Researcher: The target is a GIY-YIG nuclease family protein from Planctomycetota: MFIQTESKAQGWRAVAILEGRGECLLYVGRSSTHVRGEYLEAYAELLEDDEKEACTAIHLQQWQGTPDAGRWQTKNELRVPERAKLARVA

The starting nanobody, numbered sequentially, is: QVQLQESGGGLVQPGGSLRLSCAASGFKLRFYAMSWVRQAPGEGREWVSSIRGGGDFTYYADSVKGRFTIARDNVKNTLYLLMDSLKSDDTAVYYCARRRVYSPAYSWGQGTQVTVSS

Modeller: Every structure and outcome here is computed rather than measured.

Researcher: Would Tyr32→Trp/Val101→Pro hurt the binder's grip on the target?

Modeller: No, it is predicted to improve it, and becomes the current lead. In CDR1, the larger Trp32 keeps tyrosine's hydrogen bond to target Glu45 and its packing against Glu45 and Leu46. In CDR3, Pro101 rests on target Cys24, whereas valine met Leu25. Proline may stiffen the loop, but neither replacement can be credited alone.

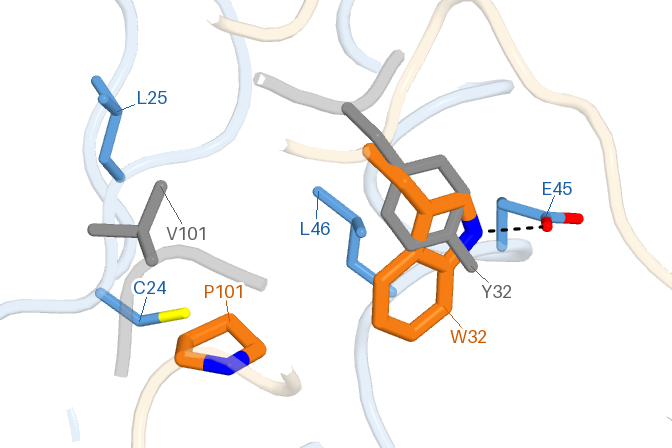
Tyr32→Trp/Val101→Pro, with old side chains gray, new ones orange, and target Cys24, Leu25, Glu45 and Leu46 blue. In every panel, a dashed line is a polar contact in that particular model; some don't hold up in repeat predictions, and the text doesn't count them.

Researcher: What is the net effect of Arg100→Tyr in CDR3?

Modeller: A large loss in predicted binding. Arginine forms salt bridges with target Glu48 and Glu51 and a hydrogen bond to the Leu46 backbone. With neutral tyrosine no reliable pose emerges, suggesting this acidic patch needs a positive partner.

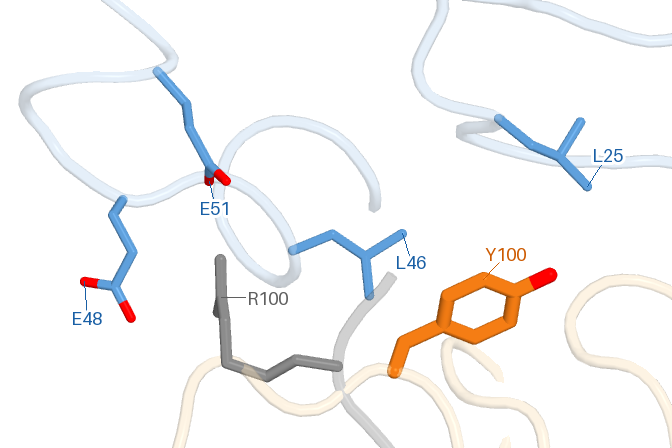
Arg100→Tyr overlaid on the earlier pose, near target Glu48 and Glu51.

Researcher: Does Tyr102→Ala leave the target bound more firmly?

Modeller: Yes, more firmly in the model, so it is kept. Tyrosine packed against target Glu23 and Cys24 and hydrogen-bonded to their backbone; alanine only grazes Leu18 and Glu51. The pose shifts and binder Phe31 reaches target Leu46, so removing bulk may let the nanobody settle better.

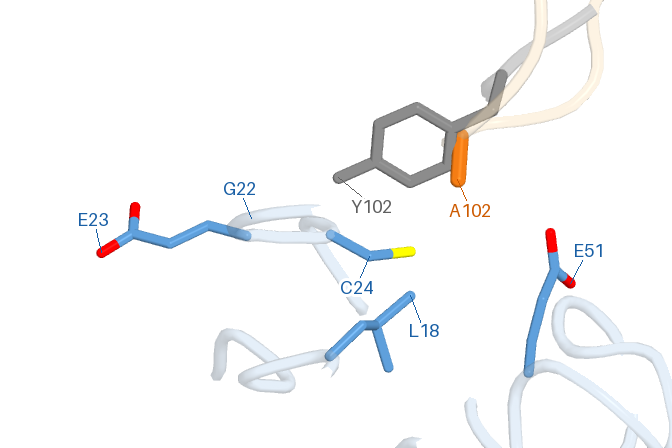
Tyr102→Ala beside target Leu18, Glu23, Cys24 and Glu51.

Researcher: Can Arg30→Ser/Gly53→Ser/Tyr59→Arg/Arg100→Tyr be regarded as beneficial?

Modeller: No, it is predicted to be highly detrimental, with no dependable pose. Binder Arg30 paired with target Glu38 and Glu41, and Arg100 with Glu48 and Glu51, while the two CDR2 positions made little contact. Arg100→Tyr, already damaging alone, could suffice to explain this.

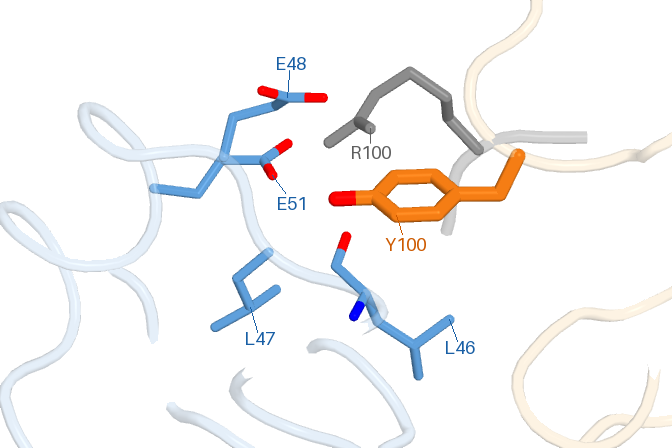
Arg100→Tyr on the earlier pose, with target Leu46, Glu48 and Glu51.

Researcher: Is Arg30→Met/Trp32→Ser/Asp56→Glu/Phe57→Met predicted to improve on the current lead?

Modeller: No, it is a big step backward, leaving the binder's placement uncertain. It removes Arg30's charge, Trp32's ring from target Glu45 and Leu46, and Phe57's ring from target Val28 and the loop around Ala9. Any of these losses could matter.

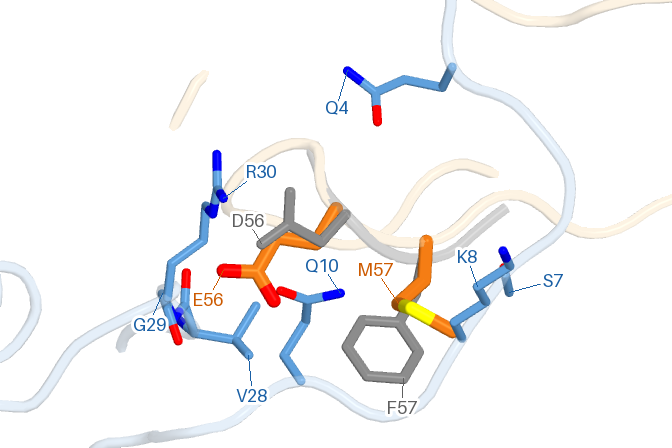
Phe57→Met/Asp56→Glu on the earlier pose, near target Gln10, Val28 and Arg30.

Researcher: Explain what Asp56→Leu/Thr58→Arg does to binding.

Modeller: It severely impairs predicted binding, and no convincing pose remains. In CDR2, Asp56 lightly touched target Arg30, and Thr58 hydrogen-bonded to the target's Thr5 backbone. Making this loop more positive near a target arginine may be unfavorable.

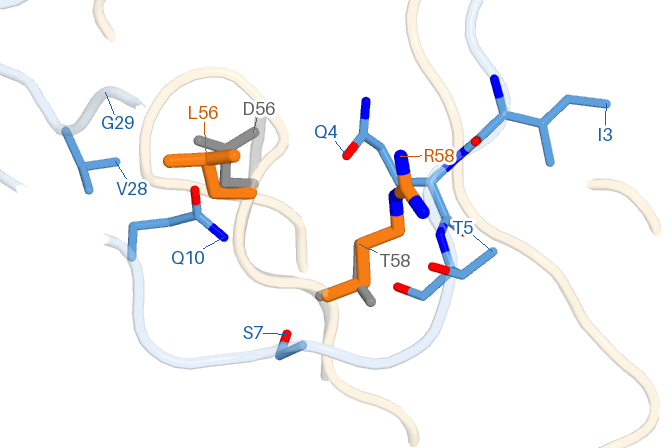
Asp56→Leu/Thr58→Arg on the earlier pose, near target Thr5, Ser7 and Val28.

Researcher: Would Leu29→Phe/Arg52→Ser/Gly54→Asn/Ser103→Thr weaken the grip?

Modeller: No, the modelled grip improves greatly, and all four are carried forward. Where glycine hardly made contact, CDR2's Asn54 packs against target Tyr27 and hydrogen-bonds to it and to the Val28 backbone, a good use of an amide beside a strand. The pose shifts, settling binder Asp56 against target Arg30 and Ala102 against target Glu51. Ser52 and Thr103 touch only lightly, and Phe29 has no lasting contact. Asn54 is a plausible contributor, though not isolated.

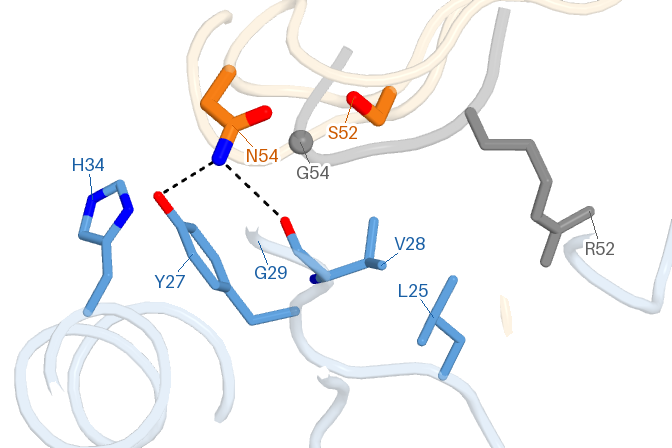
Gly54→Asn/Arg52→Ser beside target Leu25, Tyr27 and Val28.

Researcher: What is the net effect of Phe27→Asp/Phe31→Asp in CDR1?

Modeller: A heavy loss in computed binding, without a trustworthy pose. Binder Phe31 lay against target Tyr27, Glu41, Ala42 and Glu45, while Phe27 only brushed Glu45. The aspartates give up that packing and are probably repelled by the acidic helix.

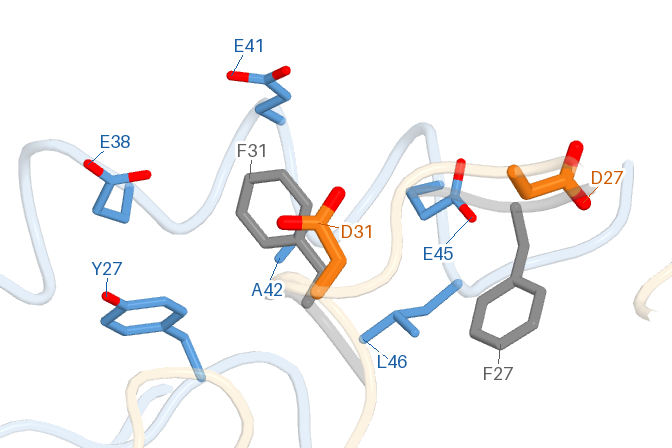
Phe31→Asp/Phe27→Asp on the earlier pose, facing target Tyr27, Glu41 and Glu45.

Researcher: I'm curious whether Phe57→Ile/Arg100→Tyr holds the target more firmly.

Modeller: No, far less firmly, by prediction. Phe57 covered target Ala9, Gly11, Val28 and Gly29, whereas isoleucine only skims Lys8 and Val28. Tyr100 forfeits both salt bridges, and in the shifted pose Asn54 loses its hydrogen bond to target Tyr27.

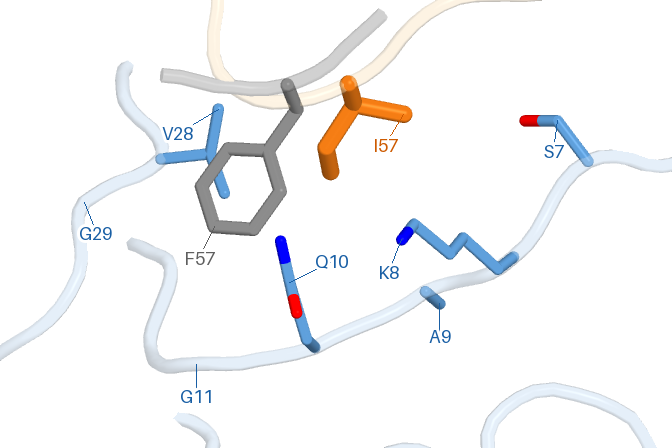
Phe57→Ile among target Lys8, Ala9, Val28 and Gly29.

Researcher: Is Arg30→Lys/Asn54→Tyr/Asp56→Tyr/Arg99→Phe beneficial for engaging the target?

Modeller: No, it is expected to be very detrimental. Lys30 bridges to target Glu38 but misses Glu41. Tyr54 lies against target Tyr27 and His34 without asparagine's hydrogen bonds, and Tyr56 loses the salt bridge to target Arg30. Position 99 stays out of steady contact. Added rings seem a poor exchange for these polar pairings.

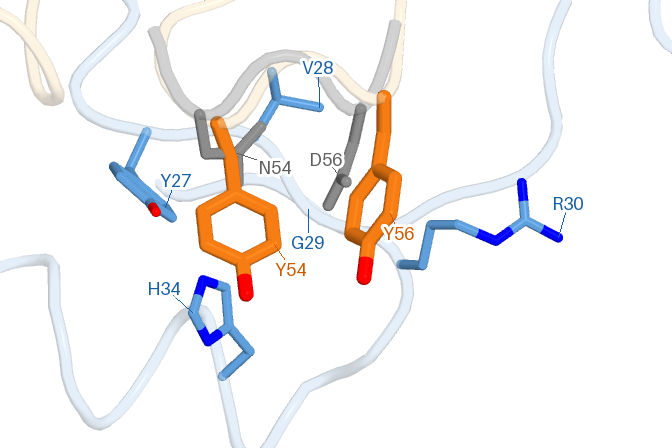
Asn54→Tyr/Asp56→Tyr near target Tyr27, Arg30 and His34.

Researcher: Is Lys28→Tyr/Asn54→Ile/Tyr59→Thr/Tyr106→Met a predicted improvement?

Modeller: No, a major step backward, with no credible pose. Lys28 formed a salt bridge with target Glu41, which tyrosine cannot, and isoleucine's side chain cannot supply Asn54's hydrogen bonds. The Tyr59 ring that met target Gln4 also goes, so the blame cannot be assigned.

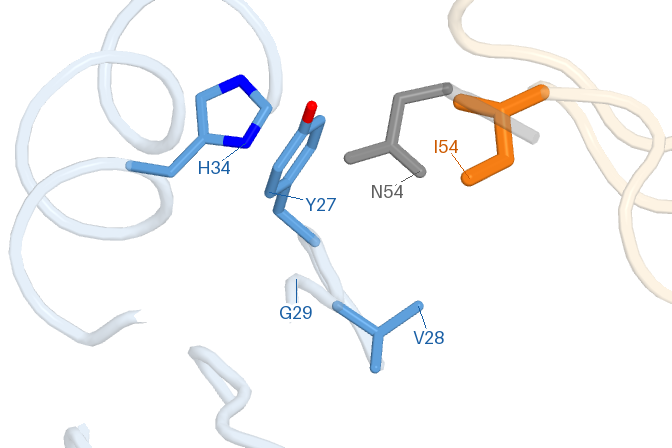
Asn54→Ile beside target Tyr27 and Val28.

Researcher: What does Lys28→Gly/Ser52→Met/Asn54→Asp/Tyr59→Asp do to binding?

Modeller: It impairs modelled binding. Met52 gains packing against target Leu25 and Val28, but Gly28 loses the bridge to target Glu41, and Asp59 leaves Gln4. Asp54 hydrogen-bonds to target Tyr27 and His34 but not the Val28 backbone, perhaps because it lacks the amide's donor.

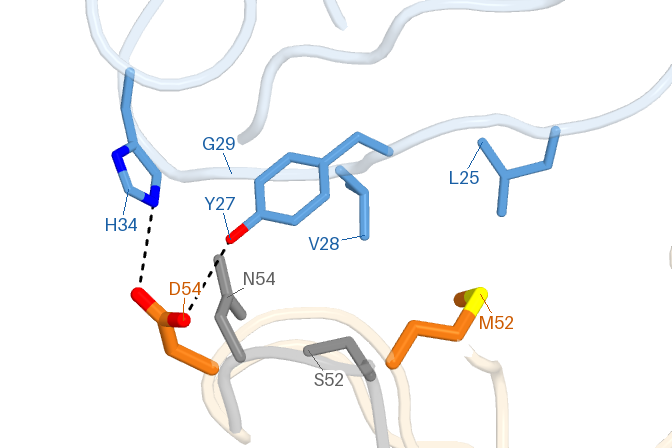
Asn54→Asp/Ser52→Met with target Leu25, Tyr27, Val28 and His34.

Researcher: Would Phe57→Tyr/Tyr106→Trp hurt the grip?

Modeller: No, predicted binding holds about steady, and the current lead stays. Tyr57 keeps most of the ring's packing and adds hydrogen bonds to the target backbone at Gln10 and Gly29, without evident benefit. Position 106, in CDR3, has no stable contact either way.

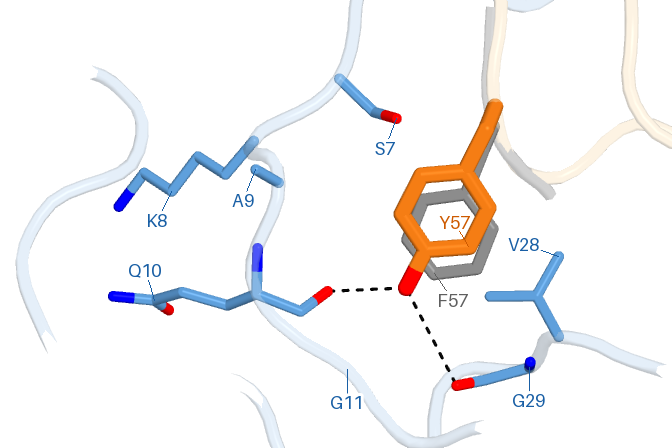
Phe57→Tyr beside target Ala9, Gln10, Val28 and Gly29.

Researcher: And the net effect of Tyr106→Trp alone?

Modeller: Essentially none is predicted, so it is not kept. Neither ring steadily engages the target, although binder Tyr59 gains contact with target Thr5. This suggests Phe57→Tyr in the previous round is roughly neutral too.

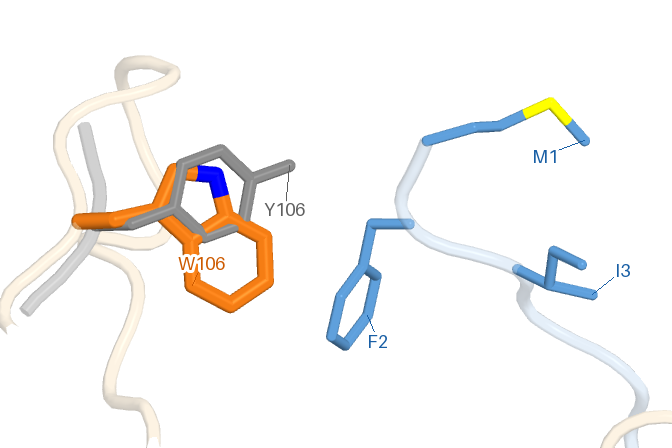
Tyr106→Trp with target Met1, Phe2 and Ile3.

Researcher: Does Trp32→Tyr/Pro101→Val/Ala102→Ile/Ala105→Leu leave the target more firmly bound?

Modeller: No, much less firmly in the model. Tyr32 and Val101 keep their predecessors' partners, Ile102 adds target Leu18, and Leu105 makes no lasting contact. Binder Arg100 loses its bridge to target Glu48, which may contribute, but the contacts hardly explain so large a drop.

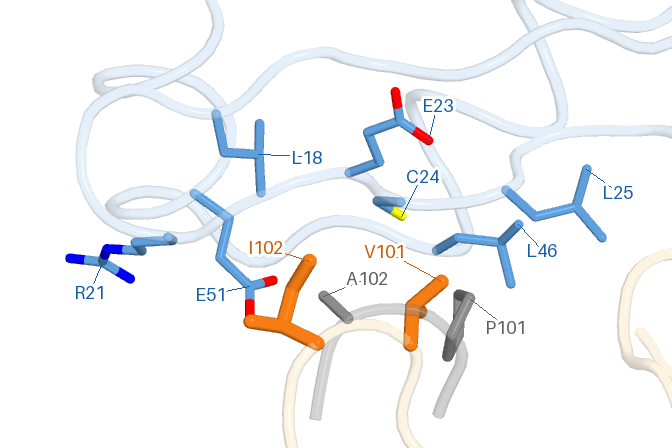
Ala102→Ile/Pro101→Val near target Leu18, Cys24, Leu46 and Glu51.

Researcher: Can Trp32→Tyr/Pro101→Tyr/Ala102→Tyr/Thr103→Gly be considered beneficial?

Modeller: No, it is predicted to be detrimental. Tyr101 meets target Leu25 instead of Cys24 and Leu46, and Tyr102 loses alanine's contacts with Cys24 and Glu51. Arg100's bridge to target Glu48 and Asn54's bond to target Val28 also disappear. Two rings may be too bulky here.

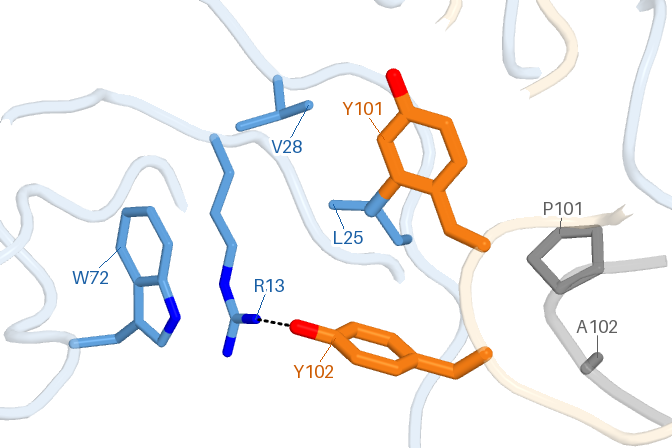
Ala102→Tyr/Pro101→Tyr, with the old binder laid onto the new pose, near target Leu25 and Val28.

Researcher: Is Trp32→Tyr/Ala102→Val expected to improve on the current lead?

Modeller: No, it is a predicted step backward. Tyr32 still holds target Glu45 and Leu46, and Val102 adds Leu18 and Arg21, but binder Pro101 loses target Leu46. Valine might displace its neighbor, though the smaller ring at 32 could equally be responsible.

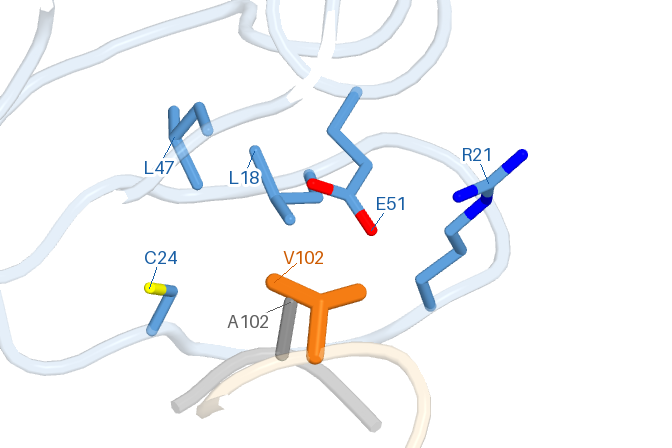
Ala102→Val among target Leu18, Arg21, Cys24 and Glu51.

Researcher: Explain what Asn54→Glu/Thr103→His does.

Modeller: It sharply impairs predicted binding. Glu54 hydrogen-bonds to target Tyr27 and His34 but misses the Val28 backbone, as aspartate did. His103 loses threonine's faint contacts with target Arg21 and Glu51. The missing backbone bond is a possible cause.

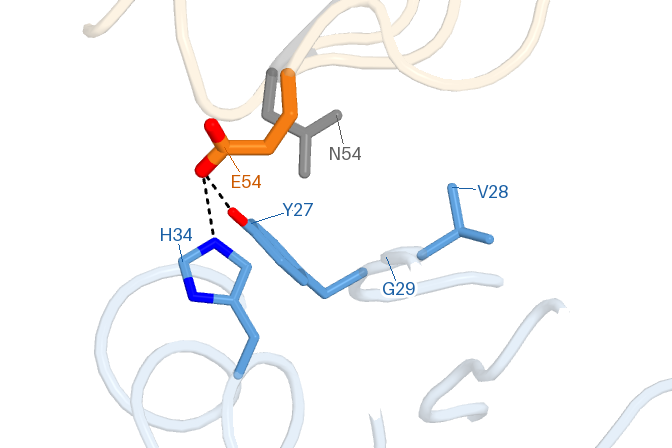
Asn54→Glu beside target Tyr27, Val28 and His34.

Researcher: Which design is best overall?

Modeller: The lead from round seven, predicted to bind far better than the start. It carries Leu29→Phe/Tyr32→Trp/Arg52→Ser/Gly54→Asn/Val101→Pro/Tyr102→Ala/Ser103→Thr: QVQLQESGGGLVQPGGSLRLSCAASGFKFRFWAMSWVRQAPGEGREWVSSISGNGDFTYYADSVKGRFTIARDNVKNTLYLLMDSLKSDDTAVYYCARRRPATPAYSWGQGTQVTVSS

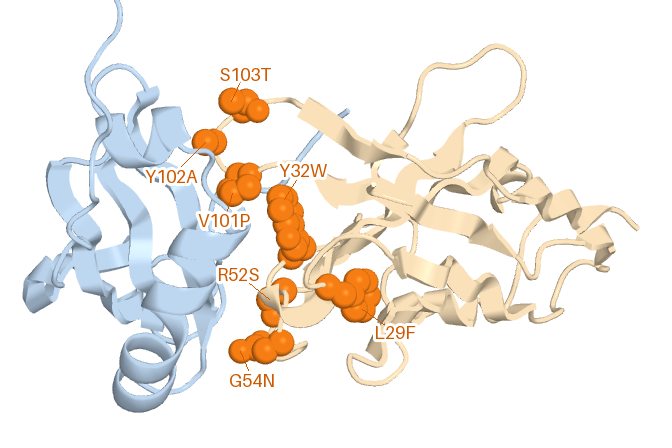
The final complex, with the target pale blue, the binder pale orange and changed side chains as orange spheres.

Researcher: What does this target want from a binder?

Modeller: The predictions favor positive side chains facing its glutamates: most clearly Arg100 for target Glu48 and Glu51, and probably Lys28 and Arg30 for the helix bearing Glu38 and Glu41. They favor aromatic rings at binder positions 31, 32 and 57, with phenylalanine or tyrosine serving at 57. In CDR2, Asn54 suits the target strand at Tyr27 and Val28, and Asp56 complements target Arg30. In CDR3, compact Pro101 and Ala102 fit against target Cys24.

They argue against removing those charges, putting acids in CDR1, enlarging position 102 or giving up the amide at 54, even for extra contacts. Of these preferences, only those at 100 and 102 rest on single replacements; the others are inferred from combined changes.